User: The target is the FAS1 domain of Arabidopsis thaliana fasciclin-like arabinogalactan protein 16.

Target sequence: VKDFIHTLLHYGGYNEMADILVNLTSLATEMGRLVSEGYVLTVLAPNDEAMAKLTTDQLSEPGAPEQIMYYHIIPEYQTEESMYNAVRRFGKVKYDSLRFPHKVLAQEADGSVKFGHGDGSAYLFDPDIYTDGRISVQGIDGVL

Starting minibinder: SMSKKEFYEAVIRLANMILRVIRRNEDNEKTRAKVKFLLKRLFDFIFDVSDDFPYLKEKEKELLEKLDLKEIEKFLIELVEEFERLRDA

The predicted pose of the binder on its target:
Amino acid sequence: VKDFIHTLLHYGGYNEMADILVNLTSLATEMGRLVSEGYVLTVLAPNDEAMAKLTTDQLSEPGAPEQIMYYHIIPEYQTEESMYNAVRRFGKVKYDSLRFPHKVLAQEADGSVKFGHGDGSAYLFDPDIYTDGRISVQGIDGVL
Amino acid sequence: SMSKKEFYEAVIRLANMILRVIRRNEDNEKTRAKVKFLLKRLFDFIFDVSDDFPYLKEKEKELLEKLDLKEIEKFLIELVEEFERLRDA
């Protein structure tokens, strides 16, 4: 678990997301417990440009960082390739999130994977920042 | 229906994504495999949408066969510059 946070810190452009993960130790502990129990996870990490569009008030509300993070965690192991192949085959894919019952819509857009729809959509931006068979981290250019 | 501007922007987006993979990862077998997949997808996208770039077919073959990340990086930089000119023309 801490390996992907370390990777995200060194990758560049994901400092806001990395800071949330470092400071939200209960989430990191829960993710570690889930992985130790055999669960697999995919994290859709917004880049710093995307995070900058959120207001300080939105991030300061009680539970807001947790709520944002849970929307971006899919309880499946998906790489950029596996998600692209799925959206090409099925058109649209709805992935579960850790913010039950919310789902993350994925679809093919212009040779890329796009999450969400309308103004709240995000393209897959930095593929496969971290992949170890249990946790996958995919950079995106918007907040879901 | 995709406009020419939307097409050029999509190529630029895909090419820049691949450039970030090359620049931010160690040049090893895992990275080369990822770049090969993405590069093939970029070329497939270009040829599926447009017939105006037939000269890229030989370049695709060369780049995918050799899989030299420095050469691919140079090609992608030049591709982005060309498509930015096309978009802005």
């Amino acid at each position: 678990v801490k390996d992907f946070i370390h990777t995200l810190l060194h990758y560049g452009g994901y400092n806001e997301m990395a800071d949330i993960l470092v400071n939200l130790t209960s989430l990191a502990t829960e993710m570690g417990r889930l992985v130790s129990e055999g669960y697999v996870l995919t994290v859709l990490a917004p880049n710093d440009e995307a995070m900058a569009k959120l207001t300080t008030d939105q991030l300061s509300e009680p539970g807001a960082p947790e709520q944002i993070m849970y929307y971006h965690i899919i309880p499946e192991y998906q790489t950029e390739e596996s998600m692209y192949n799925a959206v090409r085959r099925f058109g649209k894919v709805k992935y579960d999130s850790l913010r039950f019952p919310h789902k993350v819509l994925a679809q093919e857009a212009d040779g890329s994977v796009k999450f969400g729809h309308g103004d709240g959509s995000a393209y897959l931006f930095d593929p496969d920042i971290y992949t170890d068979g249990r946790i996958s981290v995919q950079g995106i250019d918007g907040v879901l | 229906s995709m406009s020419k501007k939307e097409f050029y922007e999509a190529v630029i987006r895909l090419a820049n994504m691949i450039l970030r993979v090359i620049r931010r990862n160690e040049d090893n077998e895992k990275t080369r495999a990822k770049v090969k997949f993405l590069l093939k997808r970029l070329f497939d996208f270009i040829f599926d949408v447009s017939d105006d770039f037939p000269y890229l077919k030989e370049k695709e073959k060369e780049l995918l066969e050799k899989l030299d990340l420095k050469e691919i990086e140079k090609f992608l930089i030049e591709l982005v510059e060309e498509f930015e000119r096309l978009r802005d023309a």

Model: All structures and binding outcomes here are predictions, with no experimental measurements behind them.

User: What does F37N/R41S do in the first trial?

Model: The modelled interaction gets much weaker, so the starting design remains the template. On the binder's second helix, Phe37 rests against target Glu81, while Arg41 forms a salt bridge with target Glu80, lies against Tyr84 and hydrogen-bonds to the Gly111 backbone. With both shortened, no reliable binding arrangement is predicted. Either loss could be responsible.

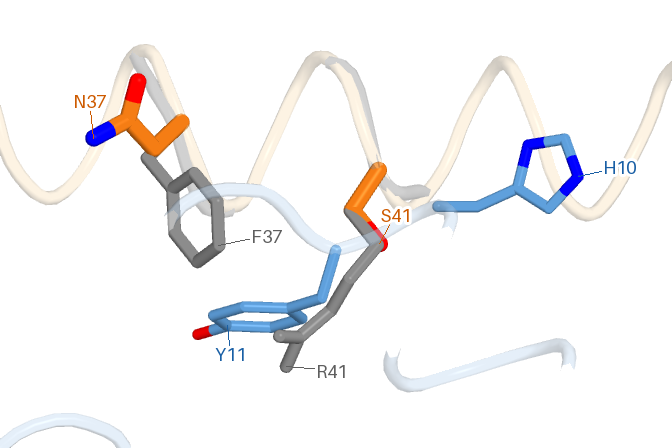
Binder edits F37N/R41S are shown near target His10 and Tyr11, with the old binder overlaid on the new pose, old side chains gray, new ones orange and target residues blue. Each close-up shows one of several predicted models, with close polar atoms joined by dashes; the description keeps to bonds found in a majority of the models.

User: What about V21T?

Model: It is probably inferior by the score, and the template stays. Val21, on the binder's first helix, sits against target Pro127, which threonine only grazes. A hydroxyl in place of a methyl may suit that nonpolar ring less well. New contacts from binder Arg13 to target Asp110 and binder Phe37 to target Tyr84 apparently do not compensate.

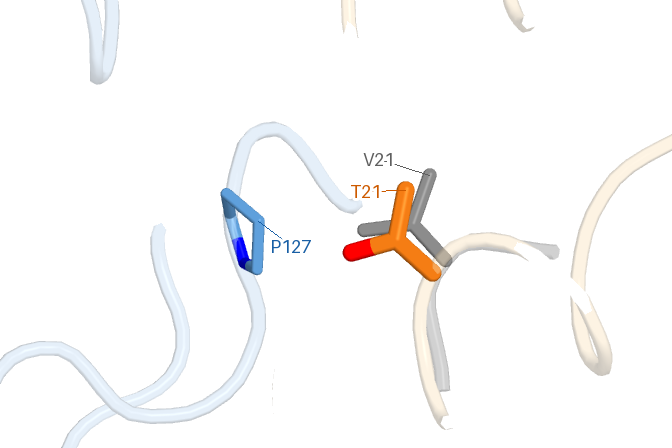
Binder edit V21T is shown beside target Pro127.

User: How does R41I fare?

Model: It is far inferior by the score and is dropped. Isoleucine can supply neither the charge that binder Arg41 offers target Glu80 nor its hydrogen bond to target Gly111, and the binder's placement becomes uncertain. Since this edit comes alone, it points to Arg41 as an anchor.

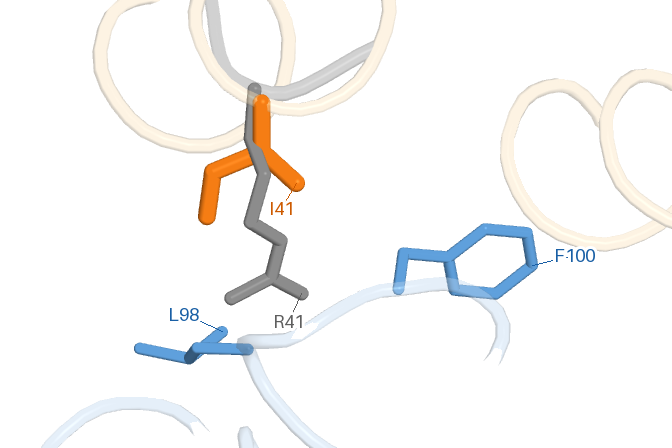
Binder edit R41I appears with target Leu98 and Phe100, the old binder superimposed on the new pose.

User: And R20I/K30R?

Model: The modelled interaction weakens sharply, so neither edit is kept. Arg20, on the binder's first helix, lies against target Phe125, hydrogen-bonds to its backbone and pairs with Asp126. Binder Lys30, on the second helix, only brushes target Thr131. The variant has no dependable pose, and losing the richer Arg20 contacts is the likelier cause.

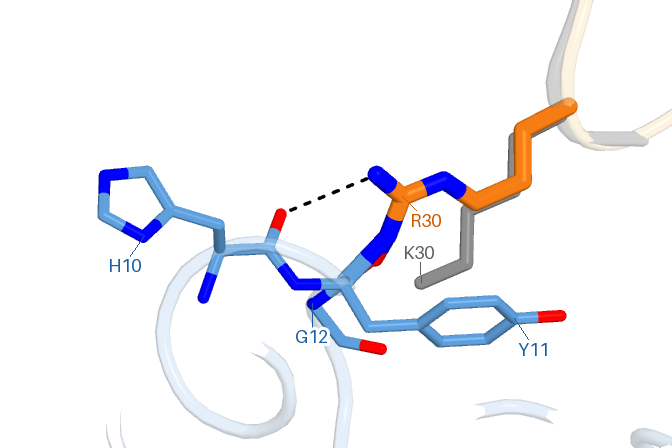
Binder edit K30R appears with target His10, Tyr11 and Gly12, the old binder overlaid on the new pose.

User: What happens with F37K/L38I?

Model: The result is about level by the score, and the template is unchanged. Binder Lys37 replaces ring packing on target Glu81 with a salt bridge. Binder Leu38 skims target Glu80 and Pro127, and Ile38 skims only Glu80. Elsewhere, binder Arg13 gains a salt bridge to target Asp110, while binder Met2 and Leu14 lose their packing. These gains and losses may cancel.

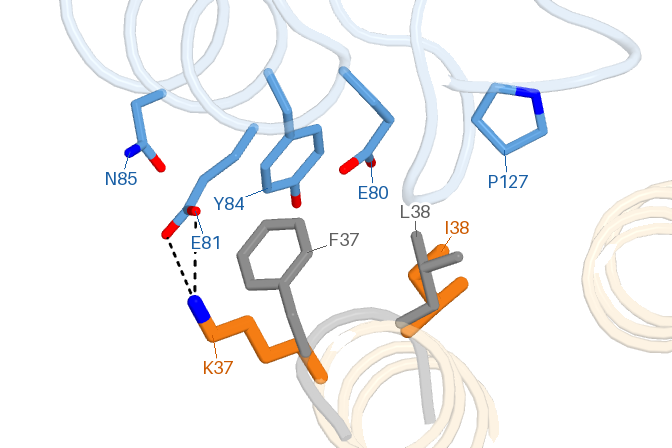
Binder edits F37K/L38I are shown with target Glu80, Glu81, Tyr84 and Pro127.

User: What comes of M2R/R20K?

Model: The modelled interaction gets weaker, and the pair is set aside. Met2, in a binder loop, touches target Asp110, whereas Arg2 finds no lasting partner. Binder Lys20 preserves arginine's links to target Phe125 and Asp126, though binder Arg24 shifts its hydrogen bond from the backbone of target Gly12 to that of His10. The cost could lie in that shift or in the lost methionine packing.

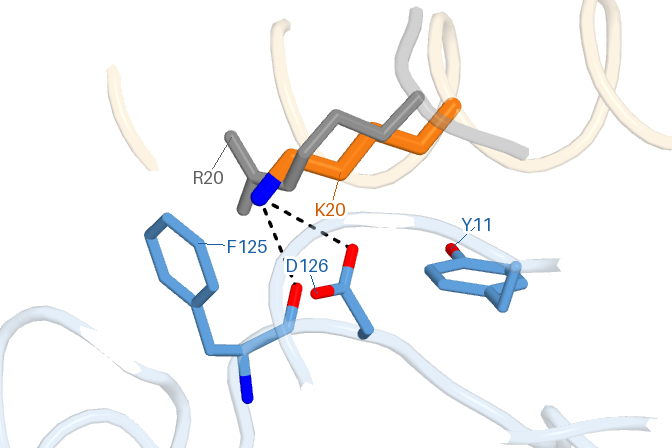
Binder edit R20K is shown with target Tyr11, Phe125 and Asp126.

User: How about R13S/F45H?

Model: This pair is far inferior by the score and is not kept. Arg13, on the binder's first helix, leans on target Tyr123, and Phe45, on its second, on target Asp110. The smaller replacements may give these target loops too little support, but with no trustworthy pose their effects cannot be separated.

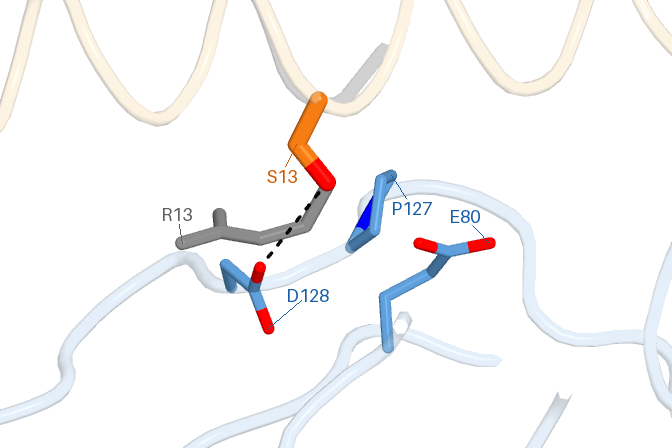
Binder edit R13S appears with target Glu80, Pro127 and Asp128, the old binder superimposed on the new pose.

User: What does R20V/R41K give?

Model: A much weaker modelled interaction, so the template stands. Valine cannot reproduce binder Arg20's polar links to target Phe125 and Asp126. Binder Lys41 retains the charge that Arg41 presents to target Glu80, yet no convincing pose emerges. Whether lysine alone would be tolerated remains open.

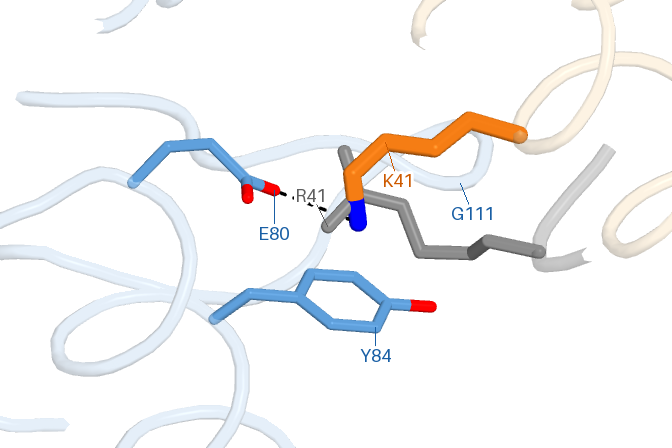
Binder edit R41K is shown with target Glu80, Tyr84 and Gly111.

User: And V21F/F37E?

Model: It is inferior by the score and is discarded. The binder docks differently: its residue 21 leaves target Pro127 and just brushes Asp110 and Gly111, while its residue 37 moves from target Glu81 to Phe125. Phenylalanine may be too bulky for valine's place, and glutamate may be repelled by target Glu80 and Glu81.

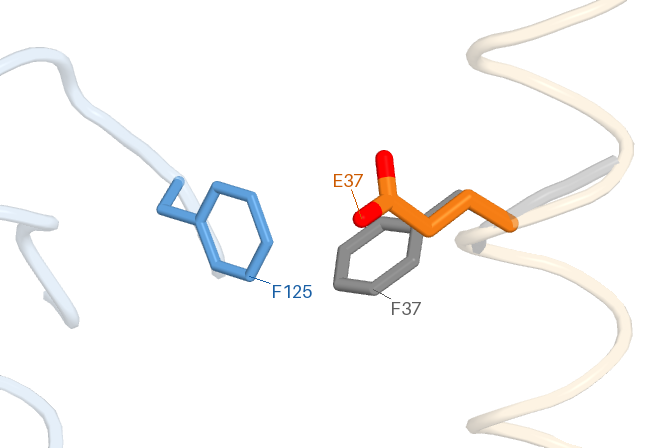
Binder edit F37E appears with target Phe125, the old binder overlaid on the new pose.

User: What is the result of L14Y/F45R?

Model: The modelled interaction gets far weaker, and the template holds. Leu14, on the binder's first helix, rests on target Gly111. Tyrosine keeps that contact, hydrogen-bonds to the same residue's backbone and reaches target Ser112. Binder Arg45 lies against target Asp110 as Phe45 does and adds a salt bridge. These contacts look favorable and do not explain the result.

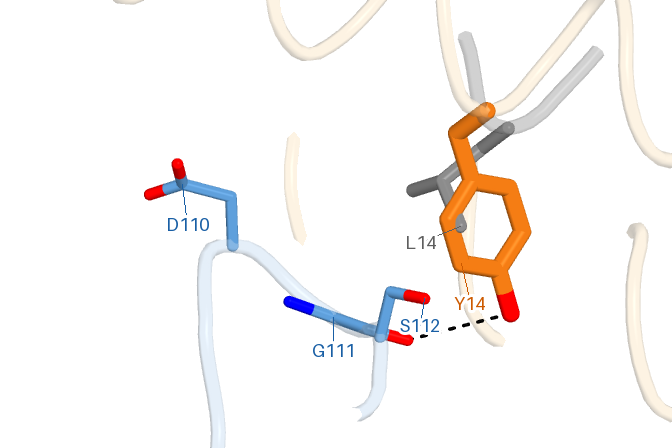
Binder edit L14Y is shown with target Asp110, Gly111 and Ser112.

User: How does L14Q do?

Model: It is superior by the score and becomes the template. Binder Gln14 keeps leucine's packing on target Gly111 and adds a hydrogen bond to the Asp110 backbone. Binder Arg13 also bonds to that backbone, although binder Arg41 loses its bond to target Gly111. The gain belongs to this single edit, plausibly because an amide can satisfy exposed backbone groups in the loop, as leucine cannot.

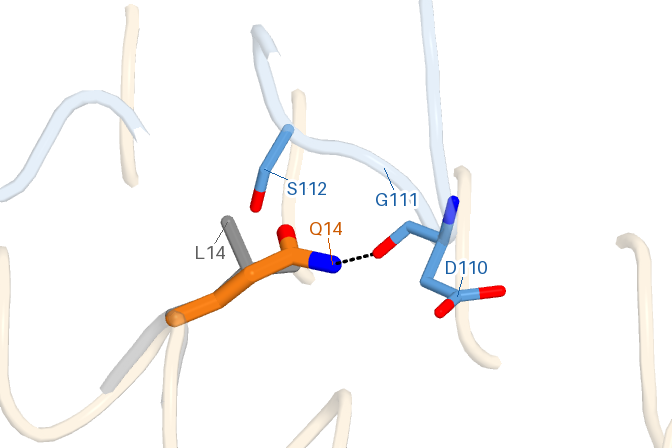
Binder edit L14Q is shown with target Asp110, Gly111 and Ser112.

User: What about R24M/R41A?

Model: By the score it is far inferior, so the L14Q template stays. Arg24, on the binder's first helix, touches target Tyr11, bonds to the Gly12 backbone and pairs with Asp126, while binder Arg41 engages target Glu80 and Tyr84. Without them, the binder cannot be placed reliably. Losing Arg41 may be enough, given R41I, so this says little about Arg24 itself.

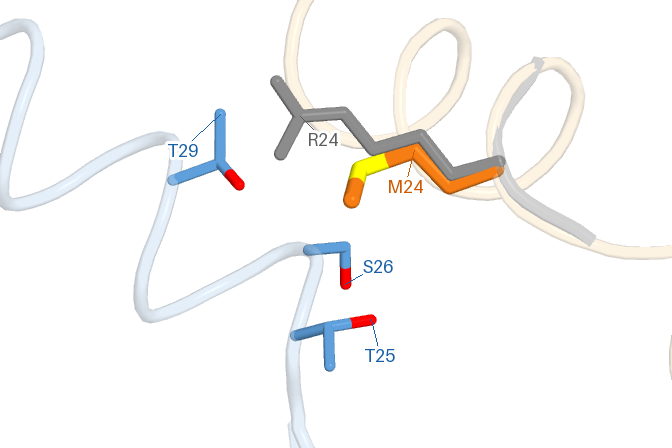
Binder edit R24M appears with target Thr25, Ser26 and Thr29, the old binder superimposed on the new pose.

User: What happens with Q14N/F37Y?

Model: The modelled interaction gets stronger, and both edits enter the template. Binder Asn14 keeps the bond to the target Asp110 backbone and trades packing on Gly111 for a hydrogen bond to Ser112. Binder Tyr37 rests on target Glu81 just as phenylalanine does. The new bond may help, but neither edit can be credited separately.

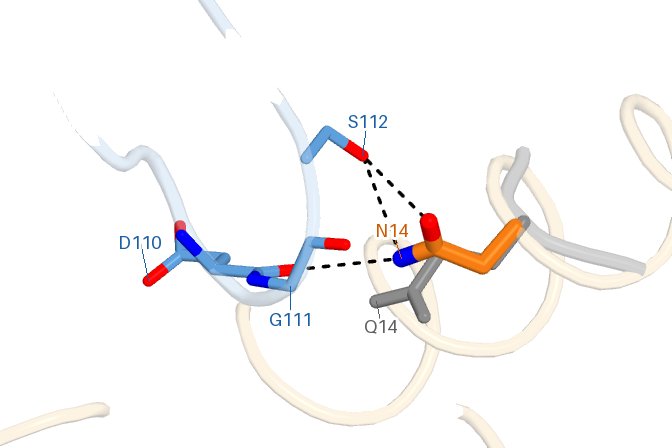
Binder edit Q14N is shown with target Asp110, Gly111 and Ser112.

User: And M17V/Y37K?

Model: The pair is inferior by the score and is left behind. On the binder's first helix, Val17 still meets target Pro127, as Met17 does. Binder Lys37 exchanges ring packing for a salt bridge with target Glu81, and binder Asn14 loses its bond to target Ser112. Lysine appears in an earlier neutral pair, which casts some suspicion on the shorter valine, though here lysine replaces tyrosine.

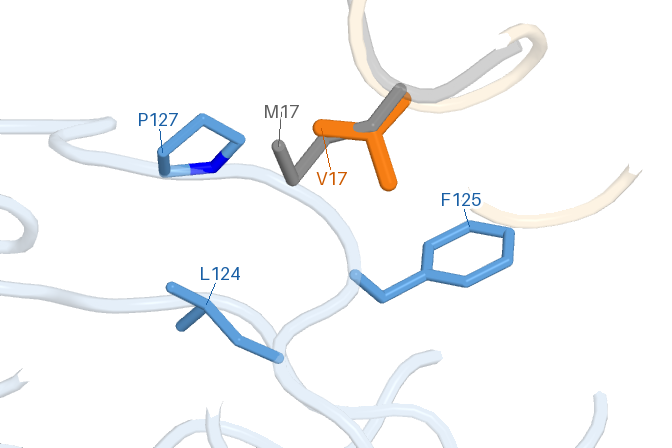
Binder edit M17V is shown with target Leu124, Phe125 and Pro127.

User: How does R24K/Y37H compare?

Model: The modelled interaction is essentially unchanged, and the template is retained. Binder Lys24 keeps arginine's contacts with target Tyr11 and Gly12 but lacks the Asp126 salt bridge. Binder His37 stays against target Glu81 and adds a hydrogen bond to Glu80. Among other shifts, binder Arg13 gains a bond to target Tyr123 and binder Asn14 loses one to target Ser112, so the changes may balance.

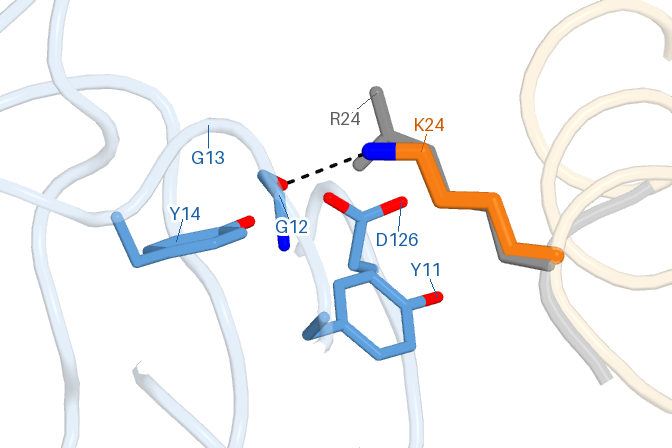
Binder edit R24K is shown with target Tyr11, Gly12 and Asp126.

User: What does N14Q/Y37W do?

Model: It is slightly superior by the score, and both edits are carried forward. Binder Gln14 gives up the bond to target Ser112, regains packing on Gly111 and still bonds to the Asp110 backbone. Binder Trp37 keeps tyrosine's contact with target Glu81, extends to Tyr84 and hydrogen-bonds to Glu80. Its broad ring and NH group may suit this helical patch, although the trial does not isolate them.

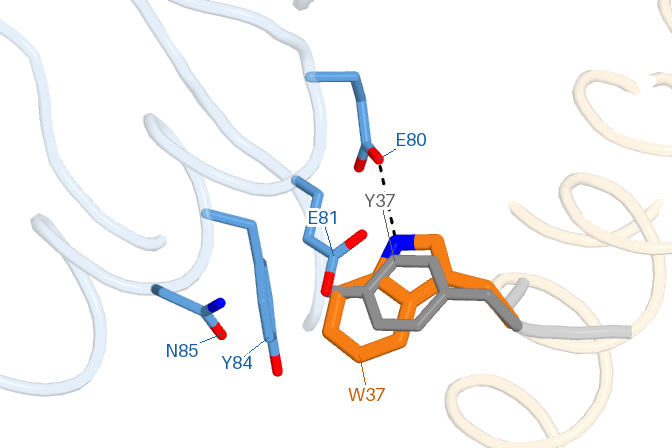
Binder edit Y37W is shown with target Glu80, Glu81, Tyr84 and Asn85.

User: Which design comes out best overall?

Model: The current template, which carries L14Q/F37W relative to the start. It is far superior to the starting design by the score, and its interface is predicted with confidence.

Its sequence is: SMSKKEFYEAVIRQANMILRVIRRNEDNEKTRAKVKWLLKRLFDFIFDVSDDFPYLKEKEKELLEKLDLKEIEKFLIELVEEFERLRDA

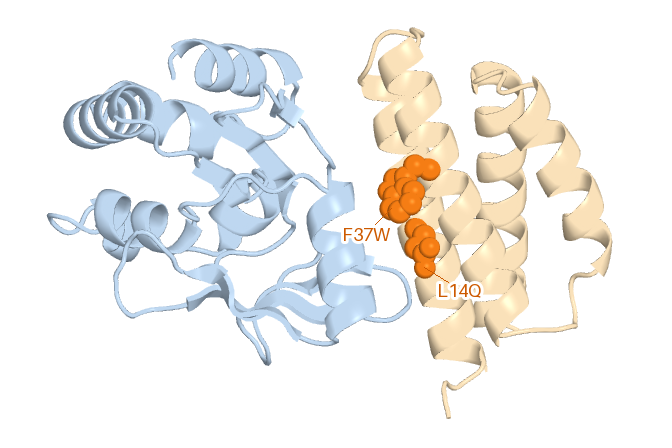
The whole final complex shows the target in pale blue and the binder in pale orange, with binder Gln14 and Trp37 as orange spheres.

User: What does this target want from a binder?

Model: The predictions favor long, positive side chains facing its acidic residues. Binder Arg41, against target Glu80 and Tyr84, has the clearest support. Binder Arg20, at target Phe125 and Asp126, also seems worth keeping, though it changes only in paired edits. Binder position 24 accepts lysine in one pairing.

They also favor an amide at binder position 14 to bond with the target Asp110 backbone, and an aromatic hydrogen-bond donor at binder position 37 beside target Glu80 and Glu81. Nonpolar binder Met17 and Val21 cover target Pro127, while binder Arg13 and Phase45 support the target loops at Tyr123 and Asp110.

The predictions argue against uncharged replacements at binder positions 20 and 41 and, more tentatively, against polar or bulky residues at 21, an acid at 37, or replacing Phe45. Extra hydrogen bonds and salt bridges alone do not ensure a stronger modelled interaction.